# Side-chain replacements in a nanobody against a Rap1a domain protein

The target was a Rap1a immunity protein domain-containing protein from Betaproteobacteria.

Target sequence: MYMNVRRFMLILCVFAAGIAPSHAEQIQKQFITSQEVREWSMSSDADIRNKFSGFVLGIHDAFNELFFCTQSSVSGLDIELTARAYLSANSQLRHKSGADVIRQSLSDAYKCGKR

Starting nanobody, numbered sequentially along the chain: EVQLVESGGGVVQPGGSLRLSCAASGFTFRNYAMYWYRQAAGIERELIASIFRDGITYYVKSVKGRFTISRDNSENTMYLQMNSLRAEDTGLYYCAKLSLDSSSGGTLGGDFFDYWGQGTLVTVSS

Computed backbone of the complex, before any changes:
């Protein structure tokens, strides 16, 4: 059947030309810097602080049990305060990814226990 | 009524040590993160150390390794042990807390305010 064969060959030719997605470098894209996250946490505007809260808790929920372990007694406010204090104590990280620095802050504070 | 009362300030030579205390009342102390700030003349208050309810601590670079924050929940008291004092450590030292209770559903994205003590003066001079 002409259409199936030609469609299949065209797909194979595109991948055989070395234009395959596997040629693309693993580029770490980041939109939000550690400095921006720190500034959000210190804003007098509650809407901007709410961006901080959502960002930090989102990072927590994405990586909890993977890079750190928060016990049931740990509140969302504990997480936010930990992240804010870490950002303030580590201004040398200001150009790093905000998500990476937040994850690091929680990894430092909330070790997974030895079983 | 929330009250925070600092004590232990004084005059000390460079290289000396002081221990500050913050006596807290009017709230469930063990549920709150506690903070030390300092203010040099003509400068904004700066956060220098934090202690959280589970004992996790943070310090700014200028005091890390020299200052130690601690808390005693049975005495409702926070401490700052200051060693290797320098002239630039001179200033008014405040303890502080947020109105938010860490054991509740509070968030930094909501409304809150700071409580401050009256401060205790530390002078480091020859």
């Amino acid at each position: 059947m002409y259409m199936n064969v030609r469609r299949f060959m065209l797909i194979l030719c595109v991948f055989a030309a070395g234009i395959a997605p596997s040629h693309a470098e693993q580029i770490q894209k980041q939109f939000i810097t550690s400095q921006e996250v720190r500034e959000w946490s210190m804003s007098s505007d509650a809407d901007i602080r709410n961006k901080f809260s959502g960002f930090v808790l989102g990072i927590h929920d994405a990586f909890n049990e993977l890079f750190f372990c928060t016990q049931s007694s740990v509140s969302g406010l504990d997480i936010e305060l930990t992240a804010r204090a870490y950002l303030s104590a580590n201004s040398q990280l200001r150009h790093k990814s905000g998500a990476d620095v937040i994850r690091q802050s929680l990894s430092d504070a909330y070790k997974c226990g030895k079983r | 009524e929330v009250q925070l009362v600092e004590s232990g300030g004084g005059v000390v030579q460079p290289g000396g040590s002081l221990r500050l205390s913050c006596a807290a009342s009017g709230f469930t102390f063990r549920n709150y993160a506690m903070y030390w700030y300092r203010q040099a003349a003509g400068i904004e208050r700066e956060l220098i150390a934090s202690i959280f309810r589970d004992g996790i601590t943070y310090y700014v670079k200028s005091v890390k390794g020299r200052f130690t924050i601690s808390r005693d929940n049975s005495e409702n008291t926070m401490y700052l042990q200051m060693n290797s004092l320098r002239a630039e450590d001179t200033g008014l030292y405040y303890c502080a807390k947020l109105s938010l209770d860490s054991s509740s559903g509070g968030t930094l994205g909501g409304d809150f305010f700071d409580y401050w003590g009256q401060g205790t003066l530390v002078t480091v001079s020859s």

All structures and outcomes were computed rather than measured, with each effect drawn from a comparison of predicted interfaces.

## The CDR3 loop

Round 1 made the replacement G109N in the starting nanobody, the initial working design, and the prediction read as a large loss for binding. The backbone of binder Gly109 had formed a hydrogen bond with target Ser53. With asparagine there, the nanobody could not be placed reliably, so no new contacts could be trusted. Glycine fits tight spaces and adopts backbone angles that other residues resist, and either property may have mattered here.

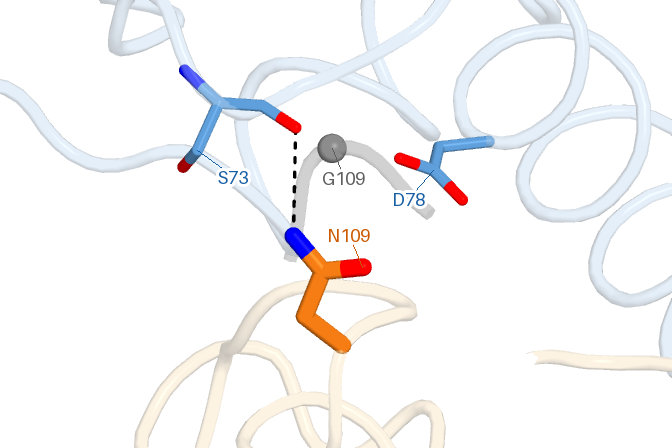
G109N is shown with target Ser73 and Asp78, the old residue in gray, the new side chain in orange and the target residues in blue. Here and below, any dashes link polar atoms that lie close in one sampled model; a bond that most other predictions lack is treated as absent in the text.

Round 2 combined S102R and L108H, with a severe impairment as the predicted result. Binder Ser102 had hydrogen-bonded to target Ser75 and Asp78. Binder Leu108 had lain against target Phe52, Leu77, Glu80, Leu81 and Arg84, while its backbone bonded to Arg49 and Glu80. The variant had no dependable binding geometry. A long cation might have crowded the first site and a polar ring might have suited the second poorly, but their effects could not be separated.

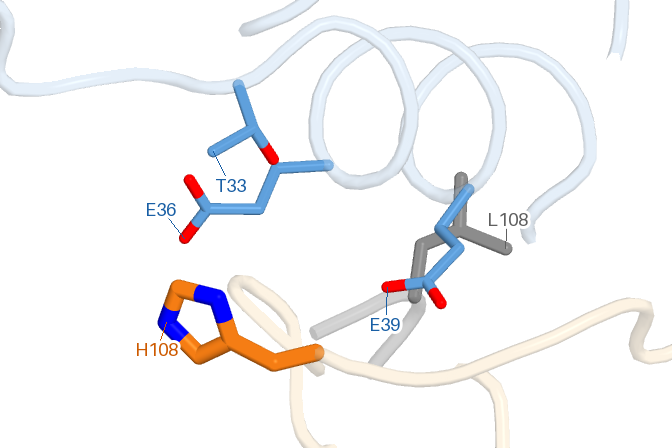
L108H is shown with target Thr33, Glu36 and Glu39.

In round 3, the L108K replacement hurt predicted binding badly. No credible complex remained, and this time position 108 alone was responsible. Leucine had occupied a largely nonpolar patch around target Phe52, Leu77 and Leu81. Lysine would have brought a positive charge into that patch, close to target Arg49 and Arg84, which plausibly explained the loss.

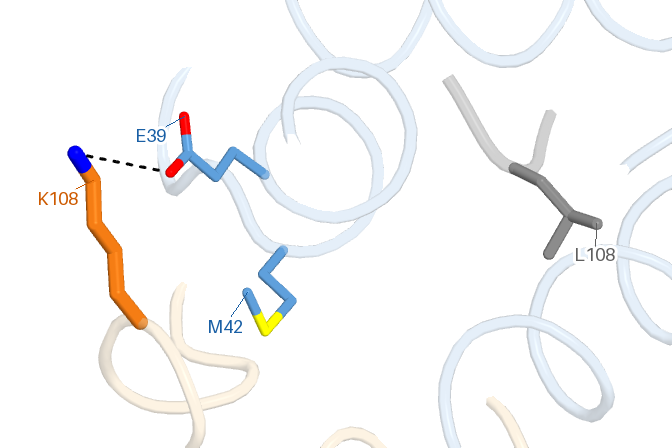
L108K appears alongside target Glu39 and Met42.

The binder bearing T107N, in round 4, was predicted to engage the target far less tightly than the working design did. Binder Thr107 had made hydrogen bonds to target Ser53 and Glu80, whereas the asparagine variant found no well-defined position. Both residues can donate and accept hydrogen bonds, so polarity alone seemed insufficient. The compact, branched shape of threonine probably mattered too. The starting sequence remained the working design.

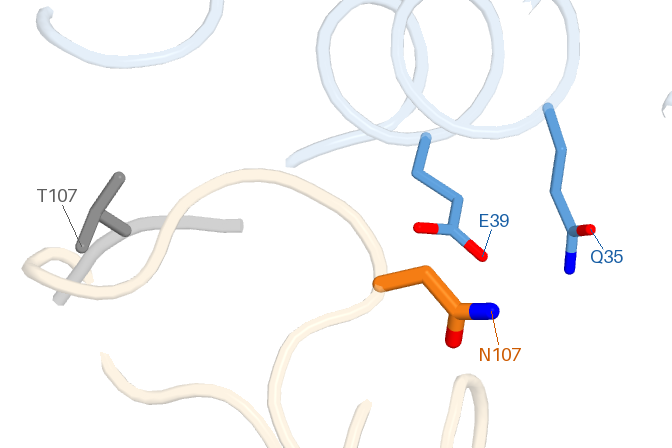
T107N is drawn with target Gln35 and Glu39.

## The surface shared by CDR2 and CDR3

Round 5 paired D54L with G110S, and the prediction amounted to a gain for binding. Binder Asp54 had only grazed target Tyr110, but Leu54 packed against target Val74, a natural partner for an aliphatic side chain. Binder Ser110 kept the backbone hydrogen bond that glycine had made to target Arg49. Elsewhere, binder Leu98 took over from Leu108 in packing against target Leu81, and binder Ser102 settled against target Leu77.

Added nonpolar contact and a less flexible CDR3 were both reasonable explanations, although this round could not divide the credit. Both replacements entered the working design.

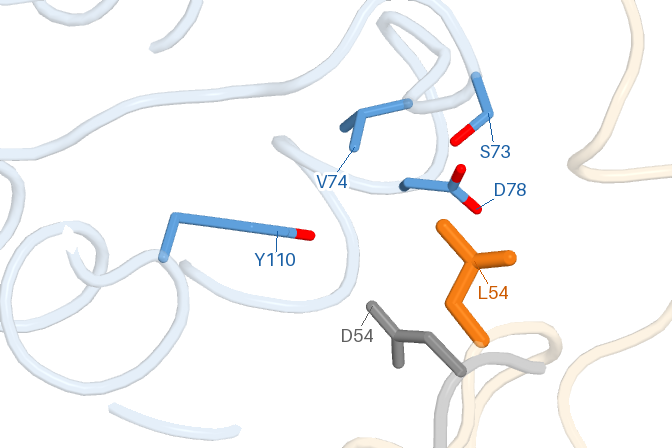
D54L is shown with target Ser73, Val74, Asp78 and Tyr110.

Round 6 introduced T107Q and G109E, and the computed verdict was a major impairment. In the working design, binder Thr107 and Gly109 made only light contact with the target, both near Asn50 and Ser53. Their replacement nevertheless left the placement of the nanobody uncertain. The longer side chains may have lacked room, in keeping with the earlier asparagine results at each position.

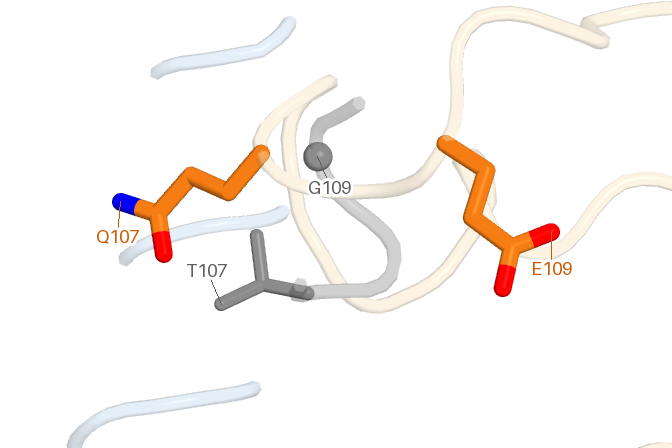
T107Q and G109E are shown with no target residue near enough to be drawn.

In round 7, the F52S and F112E replacements greatly weakened modelled binding. Binder Phe52 had covered target Leu81, Thr82 and Ala85, and binder Phe112 had rested against target Arg49. Without the two rings, no convincing complex emerged. Glutamate might have been expected to pair with the arginine, but any such attraction apparently failed to offset the lost packing. Either replacement could have caused most of the damage.

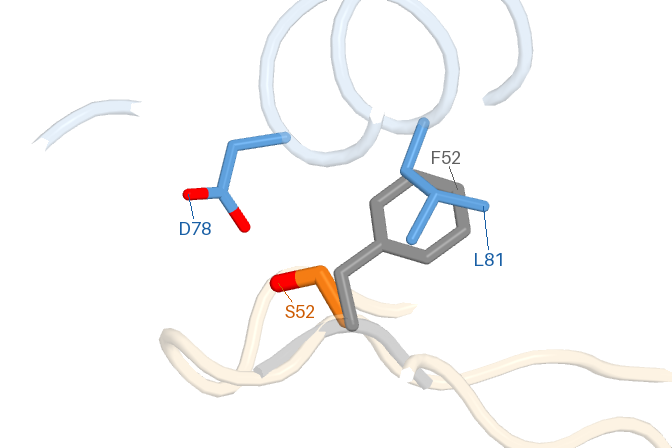
F52S appears with target Asp78 and Leu81.

The round 8 binder, bearing S102F and L108W, was expected to hold the target much less tightly than the working design did. Binder Ser102 had fitted among target Ser75, Leu77 and Asp78, while binder Leu108 had packed against target Phe52, Leu77, Glu80 and Arg84. The variant could not be positioned with confidence. One or both aromatic groups were probably too large, since hydrophobic surface helps only where it fits.

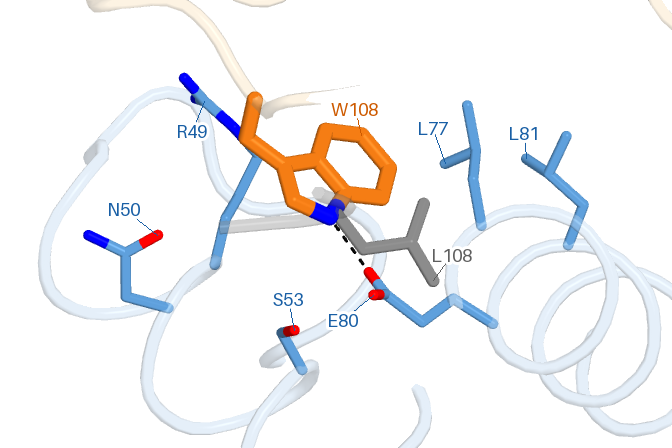
L108W is shown with target Arg49, Asn50, Ser53, Leu77, Glu80 and Leu81.

## The central stretch of CDR3

Round 9 tested S103Q, which the calculation marked as a heavy loss for binding. Binder Ser103 had merely brushed target Ser75, yet the glutamine variant had no trustworthy orientation on the target. So faint a contact did not explain the result, although an effect on loop shape was possible.

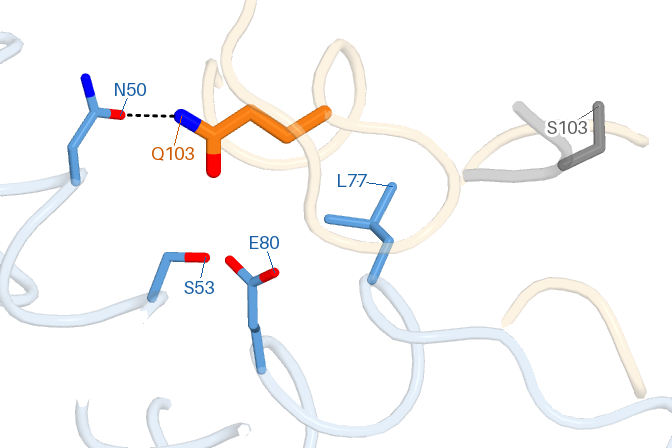
S103Q is drawn with target Asn50, Ser53, Leu77 and Glu80.

Round 10 tested G106M, with an improvement as the predicted result. Binder Gly106 had lightly touched target Leu77 and Glu80, and Met106 did no more than skim Leu77. The larger changes lay farther along the loop. The backbone of binder Gly109 gained a hydrogen bond to target Arg49, binder Asp111 formed a salt bridge with the same arginine, and binder Phe112 packed against target Arg84. Binder Ser102 lost its packing against target Leu77.

Methionine therefore seemed to act indirectly, perhaps by favoring a different arrangement of the loop. It was carried forward with Leu54 and Ser110.

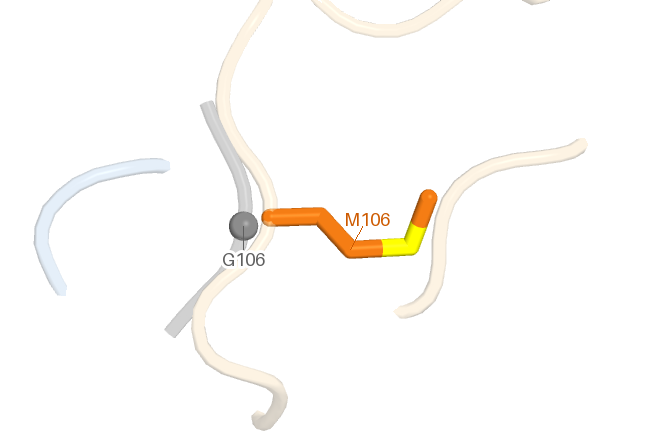
G106M is shown with no target residue within drawing distance.

In round 11, the T107Y replacement sharply reduced predicted binding. Binder Thr107 had sat in glancing contact with target Asn50, Ser53, Leu77 and Glu80, and tyrosine left no reliable complex to inspect. Together with the asparagine result, this suggested a site suited to a small, branched residue, for which neither an amide nor a hydroxyl-bearing ring could substitute.

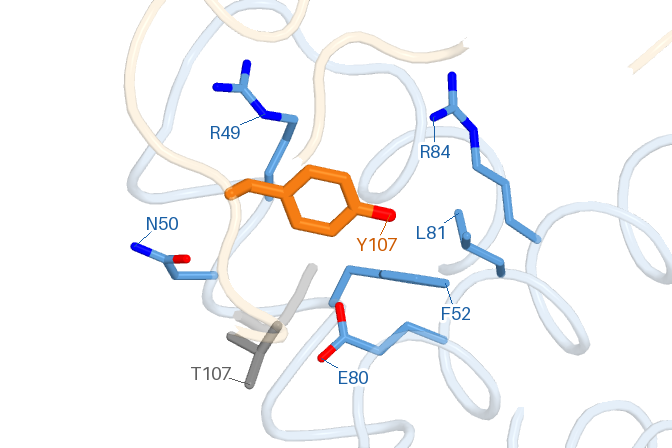
T107Y appears with target Arg49, Asn50, Phe52, Glu80, Leu81 and Arg84.

The binder bearing S110G, in round 12, was modelled as engaging the target far less tightly than the working design did. The backbone hydrogen bond from position 110 to target Arg49 survived. However, binder Gly109 and Asp111 lost their bonds to that arginine, and binder Phe112 no longer packed against target Arg84.

This reversal isolated one replacement from round 5 and showed that serine mattered, at least with Met106 present. Glycine probably loosened the loop conformation that supported the neighboring contacts. Ser110 was retained.

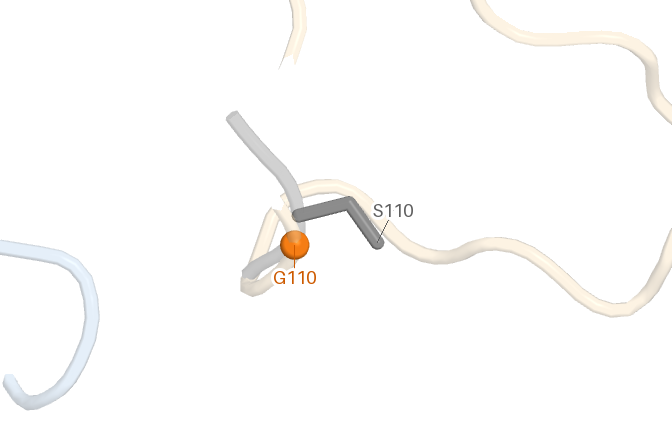
S110G is shown with no target residue close enough to include.

## CDR2 and the target helix around Asp78

Round 13 combined R53K and S102K, and the prediction read as a large loss for binding. Binder Arg53 had formed a salt bridge with target Asp78 and a hydrogen bond to the backbone of Ser73. The backbone of binder Ser102 had bonded to target Ser75. The variant's placement was too uncertain to interpret. Lysine keeps the charge of arginine but lacks its broad hydrogen-bonding group, and it is much longer than serine, so either replacement could have been at fault.

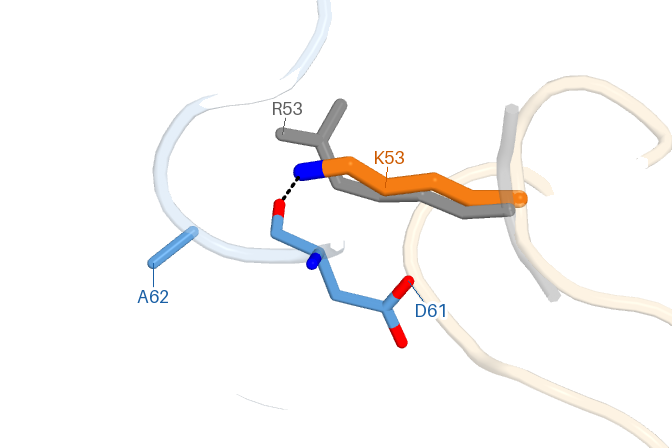
R53K is drawn with target Asp61 and Ala62.

Round 14 introduced F52L, and the computed verdict was a large improvement. Binder Phe52 had packed against target Leu81, Thr82 and Ala85, whereas Leu52 kept only Leu81 and Thr82. Binder Tyr58 also lost its packing against target Thr82, binder Leu98 its packing against target Leu81, and binder Gly109 its hydrogen bond to target Arg49.

These losses did not account for the gain. A smaller aliphatic side chain may simply have fitted the helix more comfortably than a rigid ring. Leu52 joined the working design.

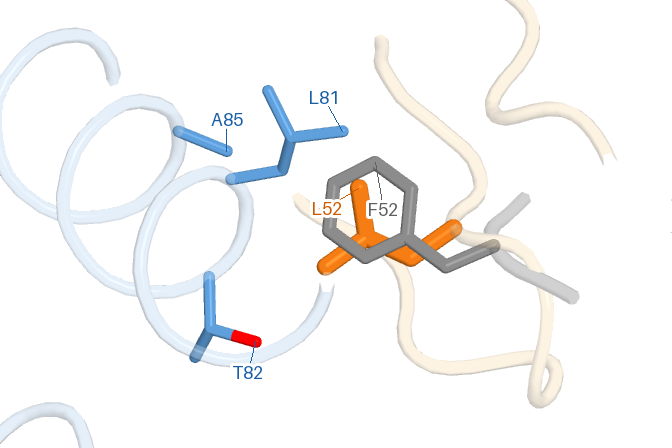
F52L is shown with target Leu81, Thr82 and Ala85.

## CDR3 and the Tyr58 flank

In round 15, the G109T replacement hurt predicted binding. Binder Gly109 had lain in loose contact with target Ala46, Arg49, Asn50 and Ser53. Thr109 made a backbone hydrogen bond to Arg49 and packed against Asn50, while other new contacts included a hydrogen bond from binder Ser102 to target Asp78. The added contacts left the decline unexplained. Crowding or backbone strain would have been consistent with every replacement tried at this position, and glycine stayed.

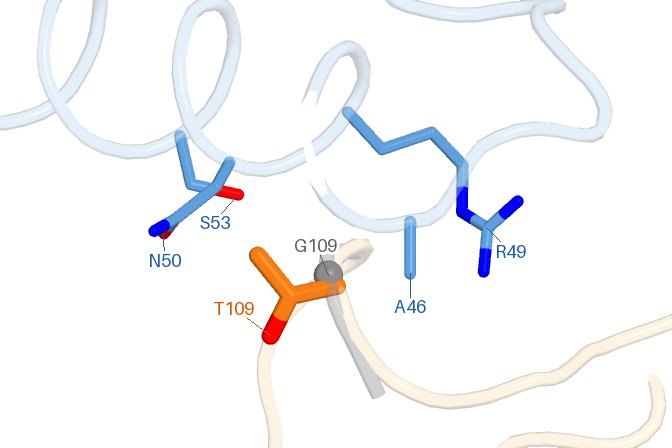
G109T appears with target Ala46, Arg49, Asn50 and Ser53.

The round 16 binder, bearing Y58F and L108S, was predicted to engage the target less tightly than the working design did. Binder Phe58 preserved the packing against target Ala85 and Tyr86 but exchanged Ala89 for Thr82. Binder Ser108 kept the backbone hydrogen bonds to target Arg49 and Glu80 and added side-chain bonds to both, but lost leucine's contact with target Phe52.

Hydrogen bonds at an interface must repay the cost of displacing water, and these may not have compensated for the lost nonpolar packing. The missing tyrosine hydroxyl could also have contributed. Neither replacement was kept.

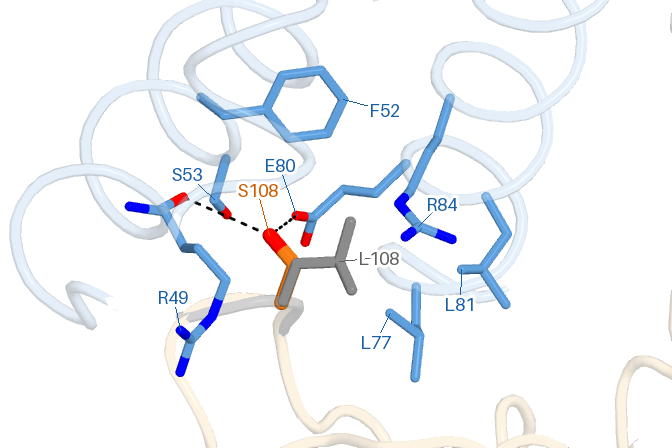
L108S is shown with target Arg49, Phe52, Ser53, Leu77, Glu80, Leu81 and Arg84.

Round 17 tested S104E, and the prediction amounted to a steep loss for binding. Binder Ser104 had grazed target Ser75 and Leu77. Glu104 brushed only Leu77, and binder Ser102 lost its backbone hydrogen bond to target Ser75. The larger, negative side chain may have displaced this part of the loop, possibly through repulsion from target Asp78. The working design kept Ser104.

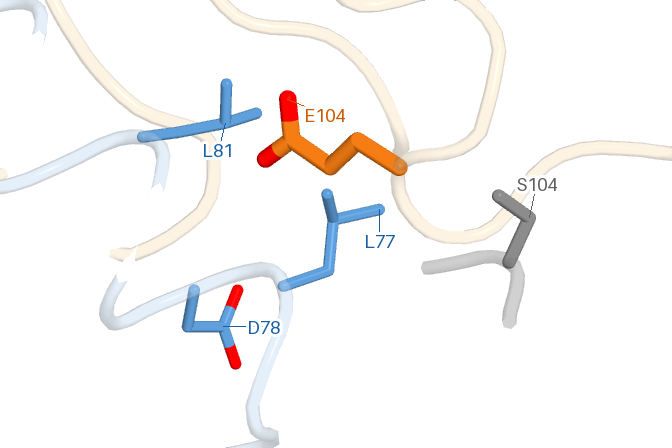
S104E is drawn with target Leu77, Asp78 and Leu81.

## The interface as a whole

The best design of the series carried F52L, D54L, G106M and G110S. Its complex was modelled with confidence, and its predicted binding was far better than that of the starting nanobody.

Final sequence: EVQLVESGGGVVQPGGSLRLSCAASGFTFRNYAMYWYRQAAGIERELIASILRLGITYYVKSVKGRFTISRDNSENTMYLQMNSLRAEDTGLYYCAKLSLDSSSGMTLGSDFFDYWGQGTLVTVSS

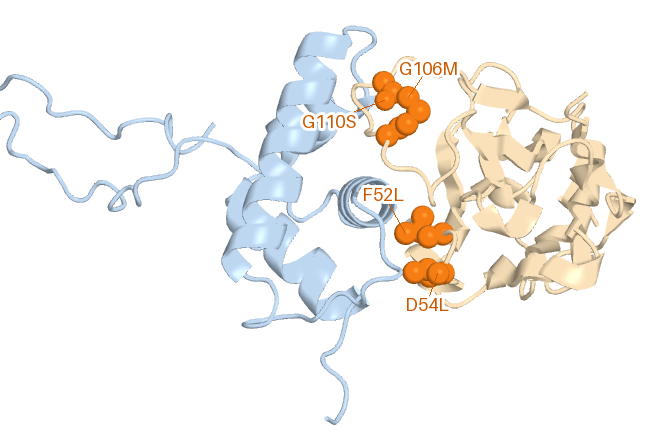
The whole final complex is shown with the target in pale blue, the binder in pale orange and the side chains that differ from the start as orange spheres.

In CDR2, the predictions favored nonpolar side chains around a charged anchor. Binder Leu52 suited target Leu81 and Thr82 better than phenylalanine did, while binder Arg53 linked target Asp78 and Ser73. Binder Ile56 covered target Ala109 and Tyr110, and binder Tyr58 lay across target Ala85, Tyr86 and Ala89. Leucine at position 54 was favored only as part of a pair.

In CDR3, the favored design placed binder Leu100 against target Leu77, binder Leu108 against target Phe52 and binder Phe112 against target Arg49. Backbone hydrogen bonds from positions 102, 108 and 110 tied the loop to target Ser75, Arg49 and Glu80. Methionine at 106 and serine at 110 were preferred to glycine, apparently for their influence on the loop.

The predictions also favored keeping the binder's small residues at Ser103, Ser104, Thr107 and Gly109, and probably at Ser102, which was changed only in pairs. They argued against enlarging these side chains, placing a positive charge at 108, or giving up nonpolar packing for polar groups.